Interviewer: The target is a helix-turn-helix transcriptional regulator from Sphingobacterium, and the site mixes exposed oily side chains with lysines, acids and threonines. How can one small protein satisfy all of that at once?

Designer: That is the chemical problem. Oily patches want to be covered, while charged groups want an opposite charge or water, and here they sit side by side. One caution covers everything below: nothing here has been tested in a laboratory, and both the structures and the effects on binding are a model's predictions.

Interviewer: Here are the two starting sequences.

Target: MKKFSATITRDNIFILVRYSGLTLEEFGNIMGLSKRWIQYLKEGKYDFDIPSIEKASSFFNVPFTKLTTTIVKPSFGYRKMLESYHKNNIEYSKILSEPPSIPYLIEFILMRDPDFTTRTEMEIKDIRKIISKYDLTYKGSSLSTELQKSDFVEFWPHPTKNRTNLYKARI

Starting binder: MKKLFKKIKKIIKKLFPHDKKEQKQFITYLKVLLKESKENDDKQEIKEDFDDFLDYIGEYVPPNDKNFKEAKKLVKKLVKEILKQ

Predicted complex (target, then binder):
Amino acid sequence: MKKFSATITRDNIFILVRYSGLTLEEFGNIMGLSKRWIQYLKEGKYDFDIPSIEKASSFFNVPFTKLTTTIVKPSFGYRKMLESYHKNNIEYSKILSEPPSIPYLIEFILMRDPDFTTRTEMEIKDIRKIISKYDLTYKGSSLSTELQKSDFVEFWPHPTKNRTNLYKARI
Amino acid sequence: MKKLFKKIKKIIKKLFPHDKKEQKQFITYLKVLLKESKENDDKQEIKEDFDDFLDYIGEYVPPNDKNFKEAKKLVKKLVKEILKQ
């Protein structure tokens, strides 16, 4: 029997954030919540309240009763669907036209690109060259931070260059 | 159906007479269930959704609260009206 679950709701919302390519700050702006509050919700320190869940349901185009009871499985094309769904909302269209989050870039773009997945080692400059194929640019410090956090990527110190790391896709 | 919805809103306000935040929370939930029921052709799922709503409210009220007993009665009436459509 399906039952309302705060945990399922949290997991679903952050799955949808991930597949939409939103940063936590962008999601917070959509929700009318600070980035810090979004982080507390993600960590499970607090639960989403009903008005916030309804707002997320409307934005993500997922019925409230599914969002709160059943693990969602968005497709890889979810961000594009969301762009189309919100094409007449000026604020949301602007957010969805920005470059996607770096976690999205890693999981849904780089891990699907043979130039990234088949190389045995890369510096940041090599990864930036791959990213440029998609007309995307990110700050180097942000890119390296997210690559080092990612479960999709291994990294280690360069053997001869100071303060330089090498990266590889985790297969 | 509008009349029944208004009665249920009144009972929710009686259940939480000094807590506007809780009133808004449960009224929002009721509204969203009504909206989604119009696009749902699974009668058993509709029944289950409204039962889940009542269970959710039930966690916030004292045992055997008479206003909650009335809320259950009205919501079950509302479900019957929805299923007639």

Designer: The starting binder, an 85-residue minibinder, uses its second and third helices. On helix 2, Tyr29 covers the target's Phe4, Ile50 and Phe64, and Glu36 hydrogen-bonds around the target's Phe64 and Thr65. On helix 3, Tyr56 rests against the target's Phe4 and Ile50, while Glu45 pairs with its Lys2.

Interviewer: Start with helix 2. Is it true that p.Thr28Leu would leave binding to the target unaffected?

Designer: Thr28 lies against the target's Ile50 and Glu54. No, binding is predicted to rise, so the swap is carried forward. Leu28 keeps both contacts and adds the target's Pro51. The likely reason is that a larger, fully oily side chain covers this patch better than threonine.

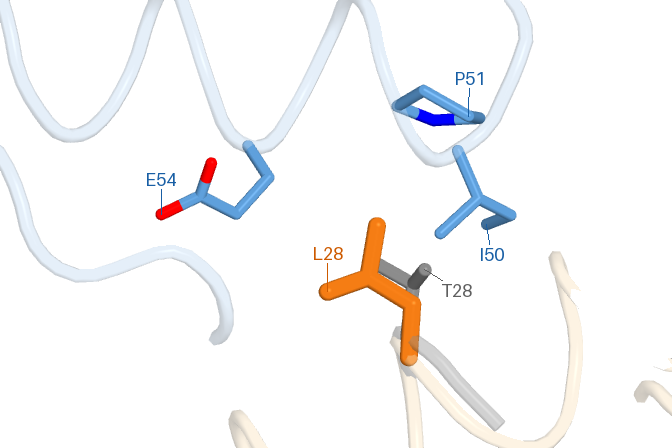
Close-up of p.Thr28Leu, with the old side chain gray, the new one orange and the target's Ile50, Pro51 and Glu54 blue. Here and below, any dashes link polar atoms that lie close in one sampled model; the description keeps to bonds found in a majority of the models.

Interviewer: Next come three swaps together: p.Gln25Asp, p.Lys35Arg and p.Asp49Asn. How would you describe their impact on binding?

Designer: Gln25 touches the target's Ile50 and Pro51 and hydrogen-bonds to the backbone of Ile50. Lys35 has no lasting contact, and the binder's Asp49 sits on the target's Thr65. The impact is positive, most likely, and all three join the incumbent. Arg35 now forms a salt bridge with the target's Glu54, and the binder's Lys21 forms one with the target's Asp49. Asn49 keeps the Thr65 contact. Asp25 still covers Ile50 and Pro51, though it sits near the like-charged Asp49 of the target. The new charge pairs may explain the gain, but the swaps are not separated.

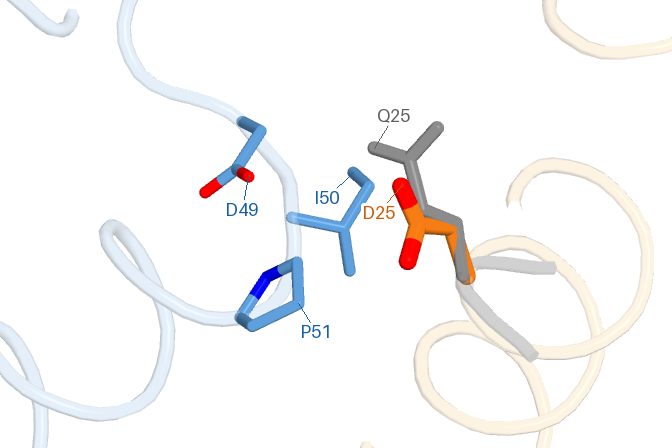
Close-up of p.Gln25Asp beside the target's Asp49, Ile50 and Pro51.

Interviewer: Quick sanity check on p.Asp25Tyr, p.Leu28Ile, p.Tyr29Phe and p.Arg35Leu, made together: gain, loss or wash?

Designer: In the incumbent, Asp25 and Leu28 cover the target's Ile50 and Pro51, with Leu28 also reaching Glu54. Tyr29 covers Phe4, Ile50 and Phe64, and Arg35 pairs with Glu54. The prediction is a loss, and a large one, so the incumbent stays. The model finds no binding arrangement it trusts, leaving no new contacts to read. Giving up the positive charge opposite Glu54 may contribute, but no single swap can be blamed.

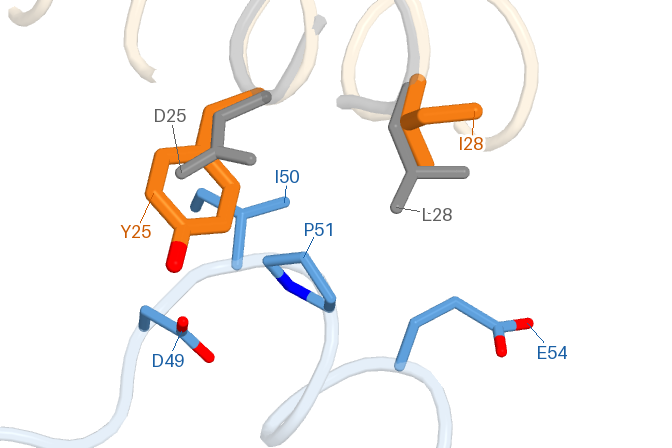
Close-up of p.Asp25Tyr and p.Leu28Ile, with the variant laid onto the earlier design's pose near the target's Asp49, Ile50, Pro51 and Glu54.

Interviewer: Describe the change in predicted affinity resulting from p.Lys21Tyr, p.Tyr29Met and p.Glu45Tyr in one variant.

Designer: Lys21 holds the salt bridge to the target's Asp49, Tyr29 covers the same three oily residues as before, and Glu45 has no steady contact in this incumbent. Predicted affinity falls sharply, and nothing carries forward. Again the model offers no reliable placement, so the new contacts are unknown. Tyrosine cannot replace lysine's positive charge opposite Asp49, which is one possible factor among three swaps.

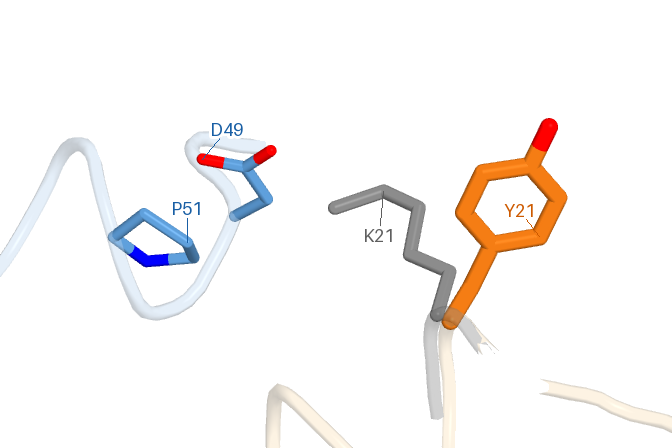
Close-up of p.Lys21Tyr, with the variant laid onto the earlier design's pose near the target's Asp49 and Pro51.

Interviewer: On helix 3, does p.Asp55Tyr leave the binding affinity of the binder intact?

Designer: Asp55 makes no steady contact with the target. Yes, predicted affinity is about intact, and the incumbent is kept. Tyr55 does settle against the target's Lys3, but that one added contact apparently counts for little by itself.

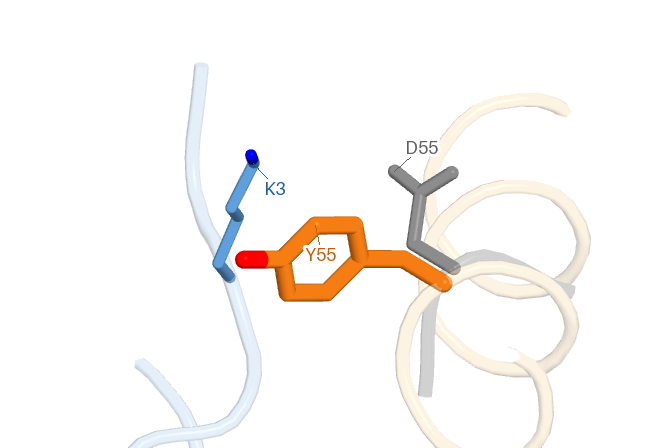
Close-up of p.Asp55Tyr beside the target's Lys3.

Interviewer: Evaluate p.Asp25Val: better binder, worse binder or equivalent?

Designer: Asp25 touches the target's Ile50 and Pro51, with the target's like-charged Asp49 close by. The variant is predicted to be a worse binder, so Asp25 stays. Val25 still covers Ile50 and Pro51, but the salt bridge from Lys21 to the target's Asp49 disappears, as does Tyr29's contact with Phe4. Losing that charge pair is a plausible reason: removing a nearby like charge does not pay off here.

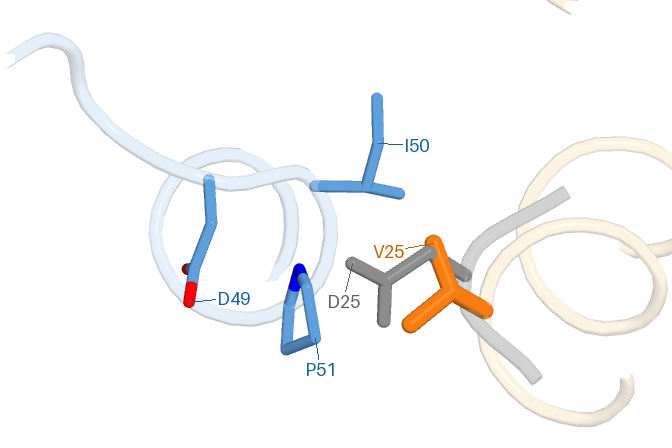
Close-up of p.Asp25Val beside the target's Asp49, Ile50 and Pro51.

Interviewer: Is it true that p.Tyr29Leu, p.Glu45Tyr and p.Glu59Asn together would leave binding to the target unaffected?

Designer: Tyr29 covers the target's Phe4, Ile50 and Phe64, Glu45 has no steady contact, and Glu59 only grazes Lys3. No, binding is predicted to drop a long way, and the incumbent stands. Leu29 still reaches all three oily residues, Tyr45 hydrogen-bonds to Thr65, and the binder's Phe26 gains Ile50. Asn59 touches nothing steadily, and the binder's Asp52 loses its hydrogen bond to the backbone of Phe4. Those contacts do not clearly account for so large a fall.

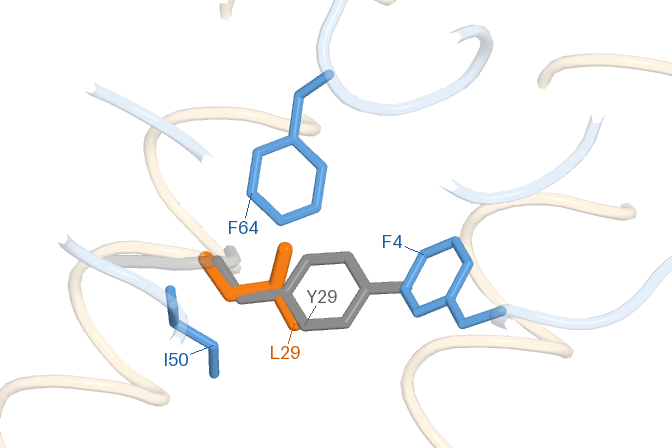
Close-up of p.Tyr29Leu beside the target's Phe4, Ile50 and Phe64.

Interviewer: How would you describe the impact of p.Lys7Glu, p.Val32Ile, p.Asp52Ala and p.Asp55Tyr on binding, all four together?

Designer: Lys7 and Asp55 have no steady contact. Val32 sits on the target's Phe64, while Asp52 touches Lys3 and Phe4 and hydrogen-bonds to the backbone of Phe4. Positive, most likely, and all four join the incumbent. Ile32 now reaches Glu54 as well as Phe64, Ala52 rests on Lys2 and Lys3, and Tyr55 lies on Lys3. The binder's Glu48 and Asn49 both pick up Lys2, while Glu7 still touches nothing. The added contacts around the lysines may outweigh the lost hydrogen bond, but the gain belongs to the group.

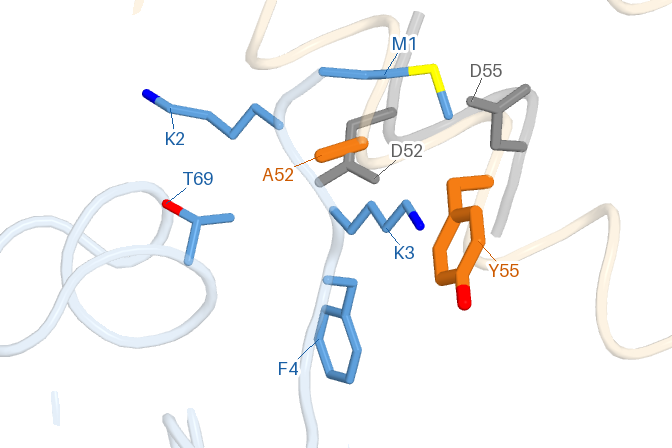
Close-up of p.Asp52Ala and p.Asp55Tyr near the target's Met1, Lys2, Lys3, Phe4 and Thr69.

Interviewer: Quick sanity check on p.Leu28Lys, p.Tyr29Arg, p.Asn49Thr and p.Tyr56Phe in one variant: gain, loss or wash?

Designer: Leu28 covers the target's Ile50 and Pro51, Tyr29 covers Phe4, Ile50 and Phe64, and Tyr56 covers Phe4 and Ile50. Asn49 hydrogen-bonds to Lys2 and Thr65. This is a large predicted loss, and the incumbent stays. No dependable pose emerges, so the replacements' contacts cannot be described. Putting two positive charges against an oily patch is a likely part of the trouble, though the variant does not isolate it.

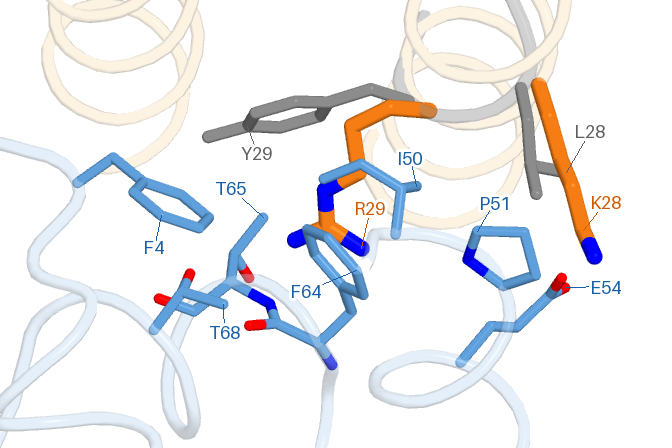
Close-up of p.Tyr29Arg and p.Leu28Lys, with the variant laid onto the earlier design's pose near the target's Phe4, Ile50, Pro51, Glu54, Phe64, Thr65 and Thr68.

Interviewer: Describe the change in predicted affinity resulting from p.Ile11Val on helix 1.

Designer: Ile11 has no steady contact with the target. Predicted affinity holds roughly steady, and the incumbent is unchanged. Val11 makes no steady contact either. A small trim between two oily side chains away from the interface probably has little to disturb.

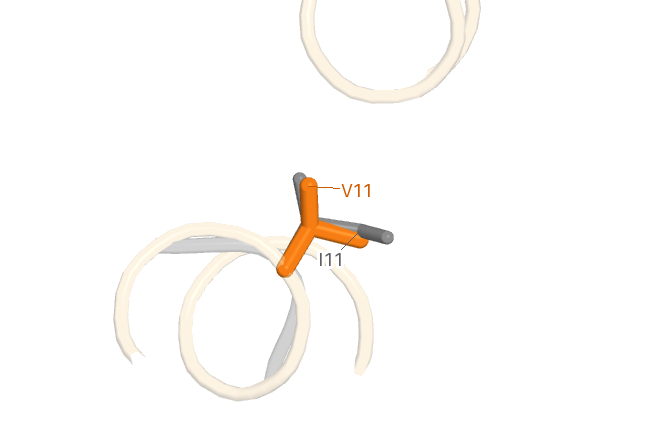
Close-up of p.Ile11Val, with no target residue close enough to be drawn.

Interviewer: Does p.Leu33Phe leave the binding affinity of the binder intact?

Designer: Leu33 makes only marginal contact with the target's Thr65. No, predicted affinity drops severely, and Leu33 stays. Phe33 has no steady contact of its own, yet the surroundings change. Asn49 loses its hydrogen bond to Lys2 and Ala52 leaves Lys2, while the binder's Asp51 gains Met1 and Tyr55 gains Phe4. Perhaps the bulkier ring disturbs how the helices sit, but the contacts do not prove it.

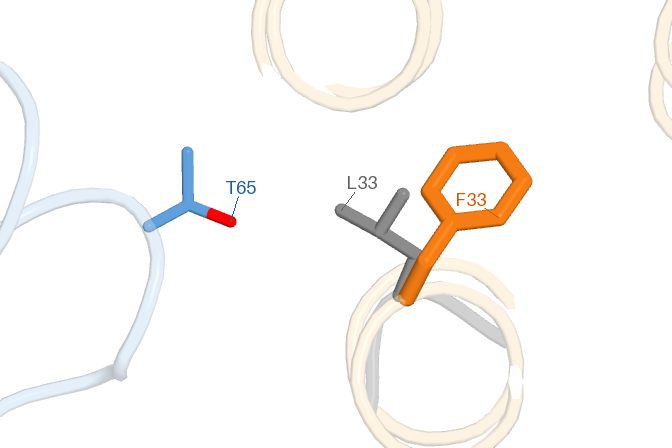
Close-up of p.Leu33Phe beside the target's Thr65.

Interviewer: Evaluate p.Glu22Gln: better binder, worse binder or equivalent?

Designer: Glu22 sits on helix 2 without a steady target contact. The two are predicted to be about equivalent, so the incumbent is kept. Gln22 finds no steady contact either, and removing a charge that meets no partner across the interface plausibly matters little.

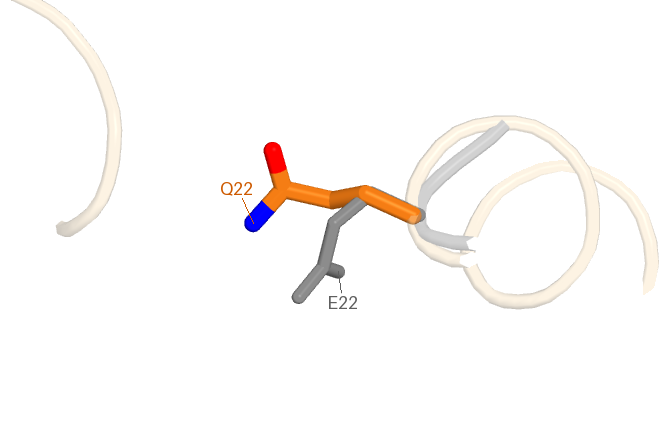
Close-up of p.Glu22Gln, with no target residue close enough to be drawn.

Interviewer: Is it true that p.Glu48Asp would leave binding to the target unaffected?

Designer: Glu48 rests against the target's Lys2. Yes, binding is predicted to be essentially unaffected, and Glu48 remains. Asp48 keeps the Lys2 contact. Both side chains carry the negative charge that suits a lysine, which probably explains the tie.

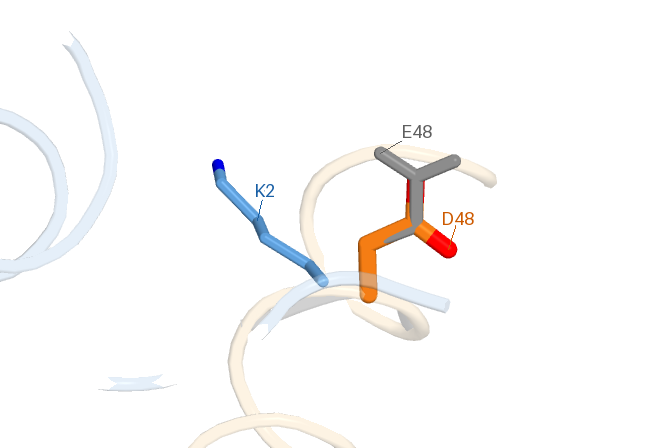
Close-up of p.Glu48Asp beside the target's Lys2.

Interviewer: How would you describe the impact of p.Lys21Glu, p.Leu28Trp and p.Ala52Arg on binding, made together?

Designer: Lys21 pairs with the target's Asp49, Leu28 covers Ile50 and Pro51, and Ala52 rests on Lys2 and Lys3. Negative, most likely, and strongly so; the incumbent holds. The model cannot place this variant with any assurance. Two swaps set like charges near each other, Glu21 by Asp49 and Arg52 by the lysines, which may well hurt, but the share of each swap is unknown.

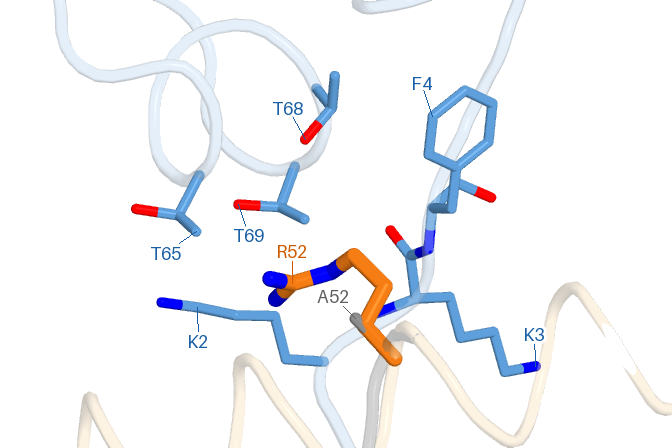
Close-up of p.Ala52Arg, with the variant laid onto the earlier design's pose near the target's Lys2, Lys3, Phe4, Thr65, Thr68 and Thr69.

Interviewer: Quick sanity check on p.Glu36Ser, p.Asn49Gln, p.Tyr55Glu and p.Tyr56Ile together: gain, loss or wash?

Designer: Glu36 touches the target's Pro63 and Phe64 and hydrogen-bonds to Thr65 and to the backbone of Phe64 and Thr65. Asn49 bonds to Lys2 and Thr65, Tyr55 lies on Lys3, and Tyr56 covers Phe4 and Ile50. The model predicts a heavy loss, and none of the four is kept. The binder moves to a different place: Ser36 meets Ser5 and Ile8, Gln49 skims Ile8 and Thr69, Ile56 touches Lys73, and Glu55 has no steady contact. Serine is too short to stand in for glutamate's reach, a possible cause within a mixed group.

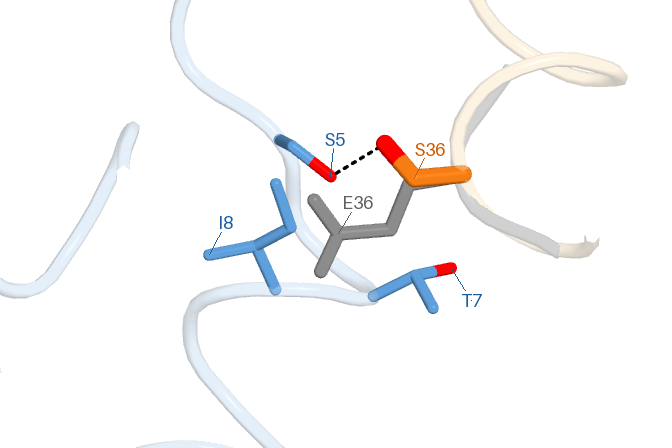
Close-up of p.Glu36Ser, with the old binder laid onto the new pose near the target's Ser5, Thr7 and Ile8.

Interviewer: Describe the change in predicted affinity resulting from p.Tyr56Leu alone.

Designer: Tyr56 covers the target's Phe4 and Ile50. Predicted affinity holds about steady, and the incumbent keeps its tyrosine. Leu56 stays on Phe4 but lets go of Ile50. An oily side chain seems to be enough here, perhaps because other binder residues still cover Ile50.

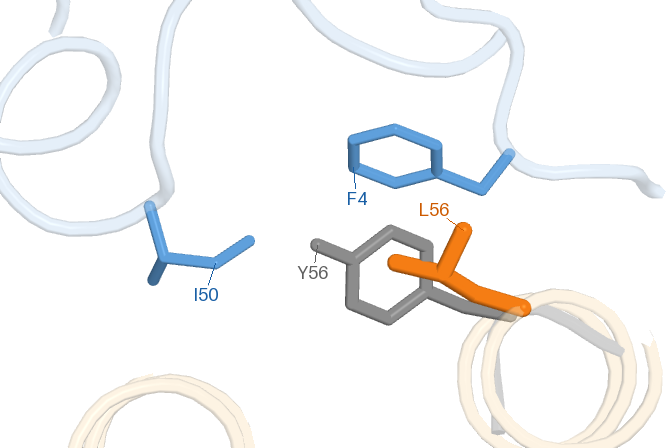
Close-up of p.Tyr56Leu beside the target's Phe4 and Ile50.

Interviewer: Does the combination of p.Lys9Ile, p.Pro17Lys and p.Lys80Glu leave the binding affinity of the binder intact?

Designer: None of the three original residues has a steady target contact. Yes, predicted affinity is more or less intact, and the incumbent does not change. The replacements make no steady contact either, so their distance from the interface is the likely reason.

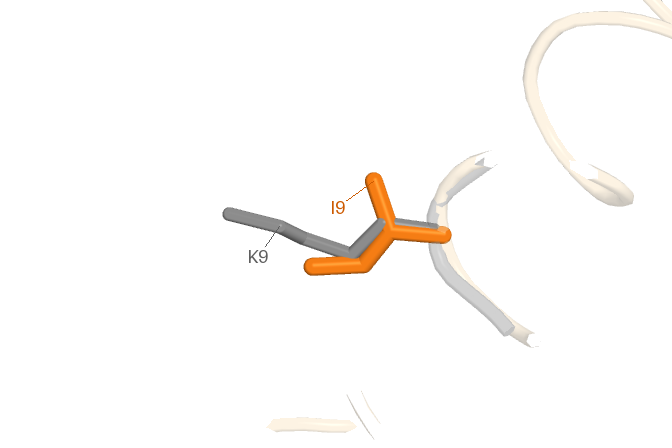
Close-up of p.Lys9Ile, with no target residue close enough to be drawn.

Interviewer: So which design comes out on top?

Designer: The incumbent that includes p.Lys7Glu, p.Val32Ile, p.Asp52Ala and p.Asp55Tyr, on top of the swaps at 25, 28, 35 and 49. It is predicted to bind far better than the starting design, and the model is confident of its interface.

Final binder: MKKLFKEIKKIIKKLFPHDKKEQKDFILYLKILLRESKENDDKQEIKENFDAFLYYIGEYVPPNDKNFKEAKKLVKKLVKEILKQ

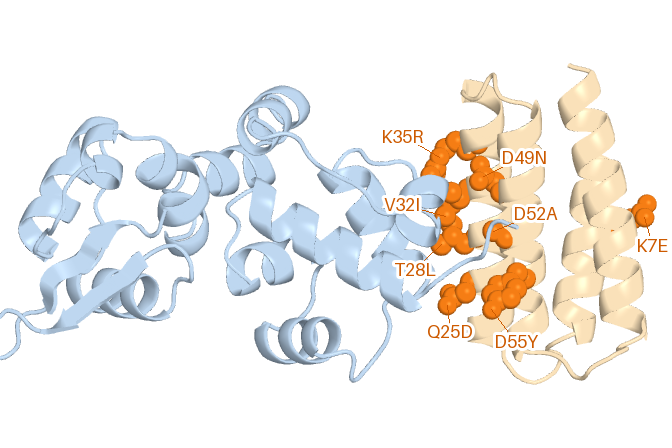
The whole final complex, target pale blue and binder pale orange, with the side chains that differ from the start as orange spheres.

Interviewer: What does this target want from a binder?

Designer: The predictions favor an oily center with charges matched around it. At 28, leucine beats threonine directly, against the target's Ile50 and Pro51. Tyr29 covers Phe4, Ile50 and Phe64; every replacement tried there sits in a losing group, so keeping it is prudent rather than proven. Position 32 suits a branched oily residue, and 56 accepts tyrosine or leucine.

Around that center, the favored design has Lys21 facing the target's Asp49, Arg35 facing Glu54, and acids at 45 and 48 near Lys2. At 48, glutamate and aspartate are interchangeable. Asp25 outperforms valine despite its like-charged neighbor. Glu36 and Asn49 supply hydrogen bonds around Thr65, and their replacements appear only in losing groups. Ala52 and Tyr55 fit beside the lysines, though Tyr55 alone adds little.

As for what to avoid, the clearest single warning is phenylalanine at 33, which hardly touches the target and still costs a great deal. More tentatively, avoid positive charge at 28, 29 or 52, and avoid losing it at 21 or 35. Positions far from the interface, such as 11 and 22, offer little to gain.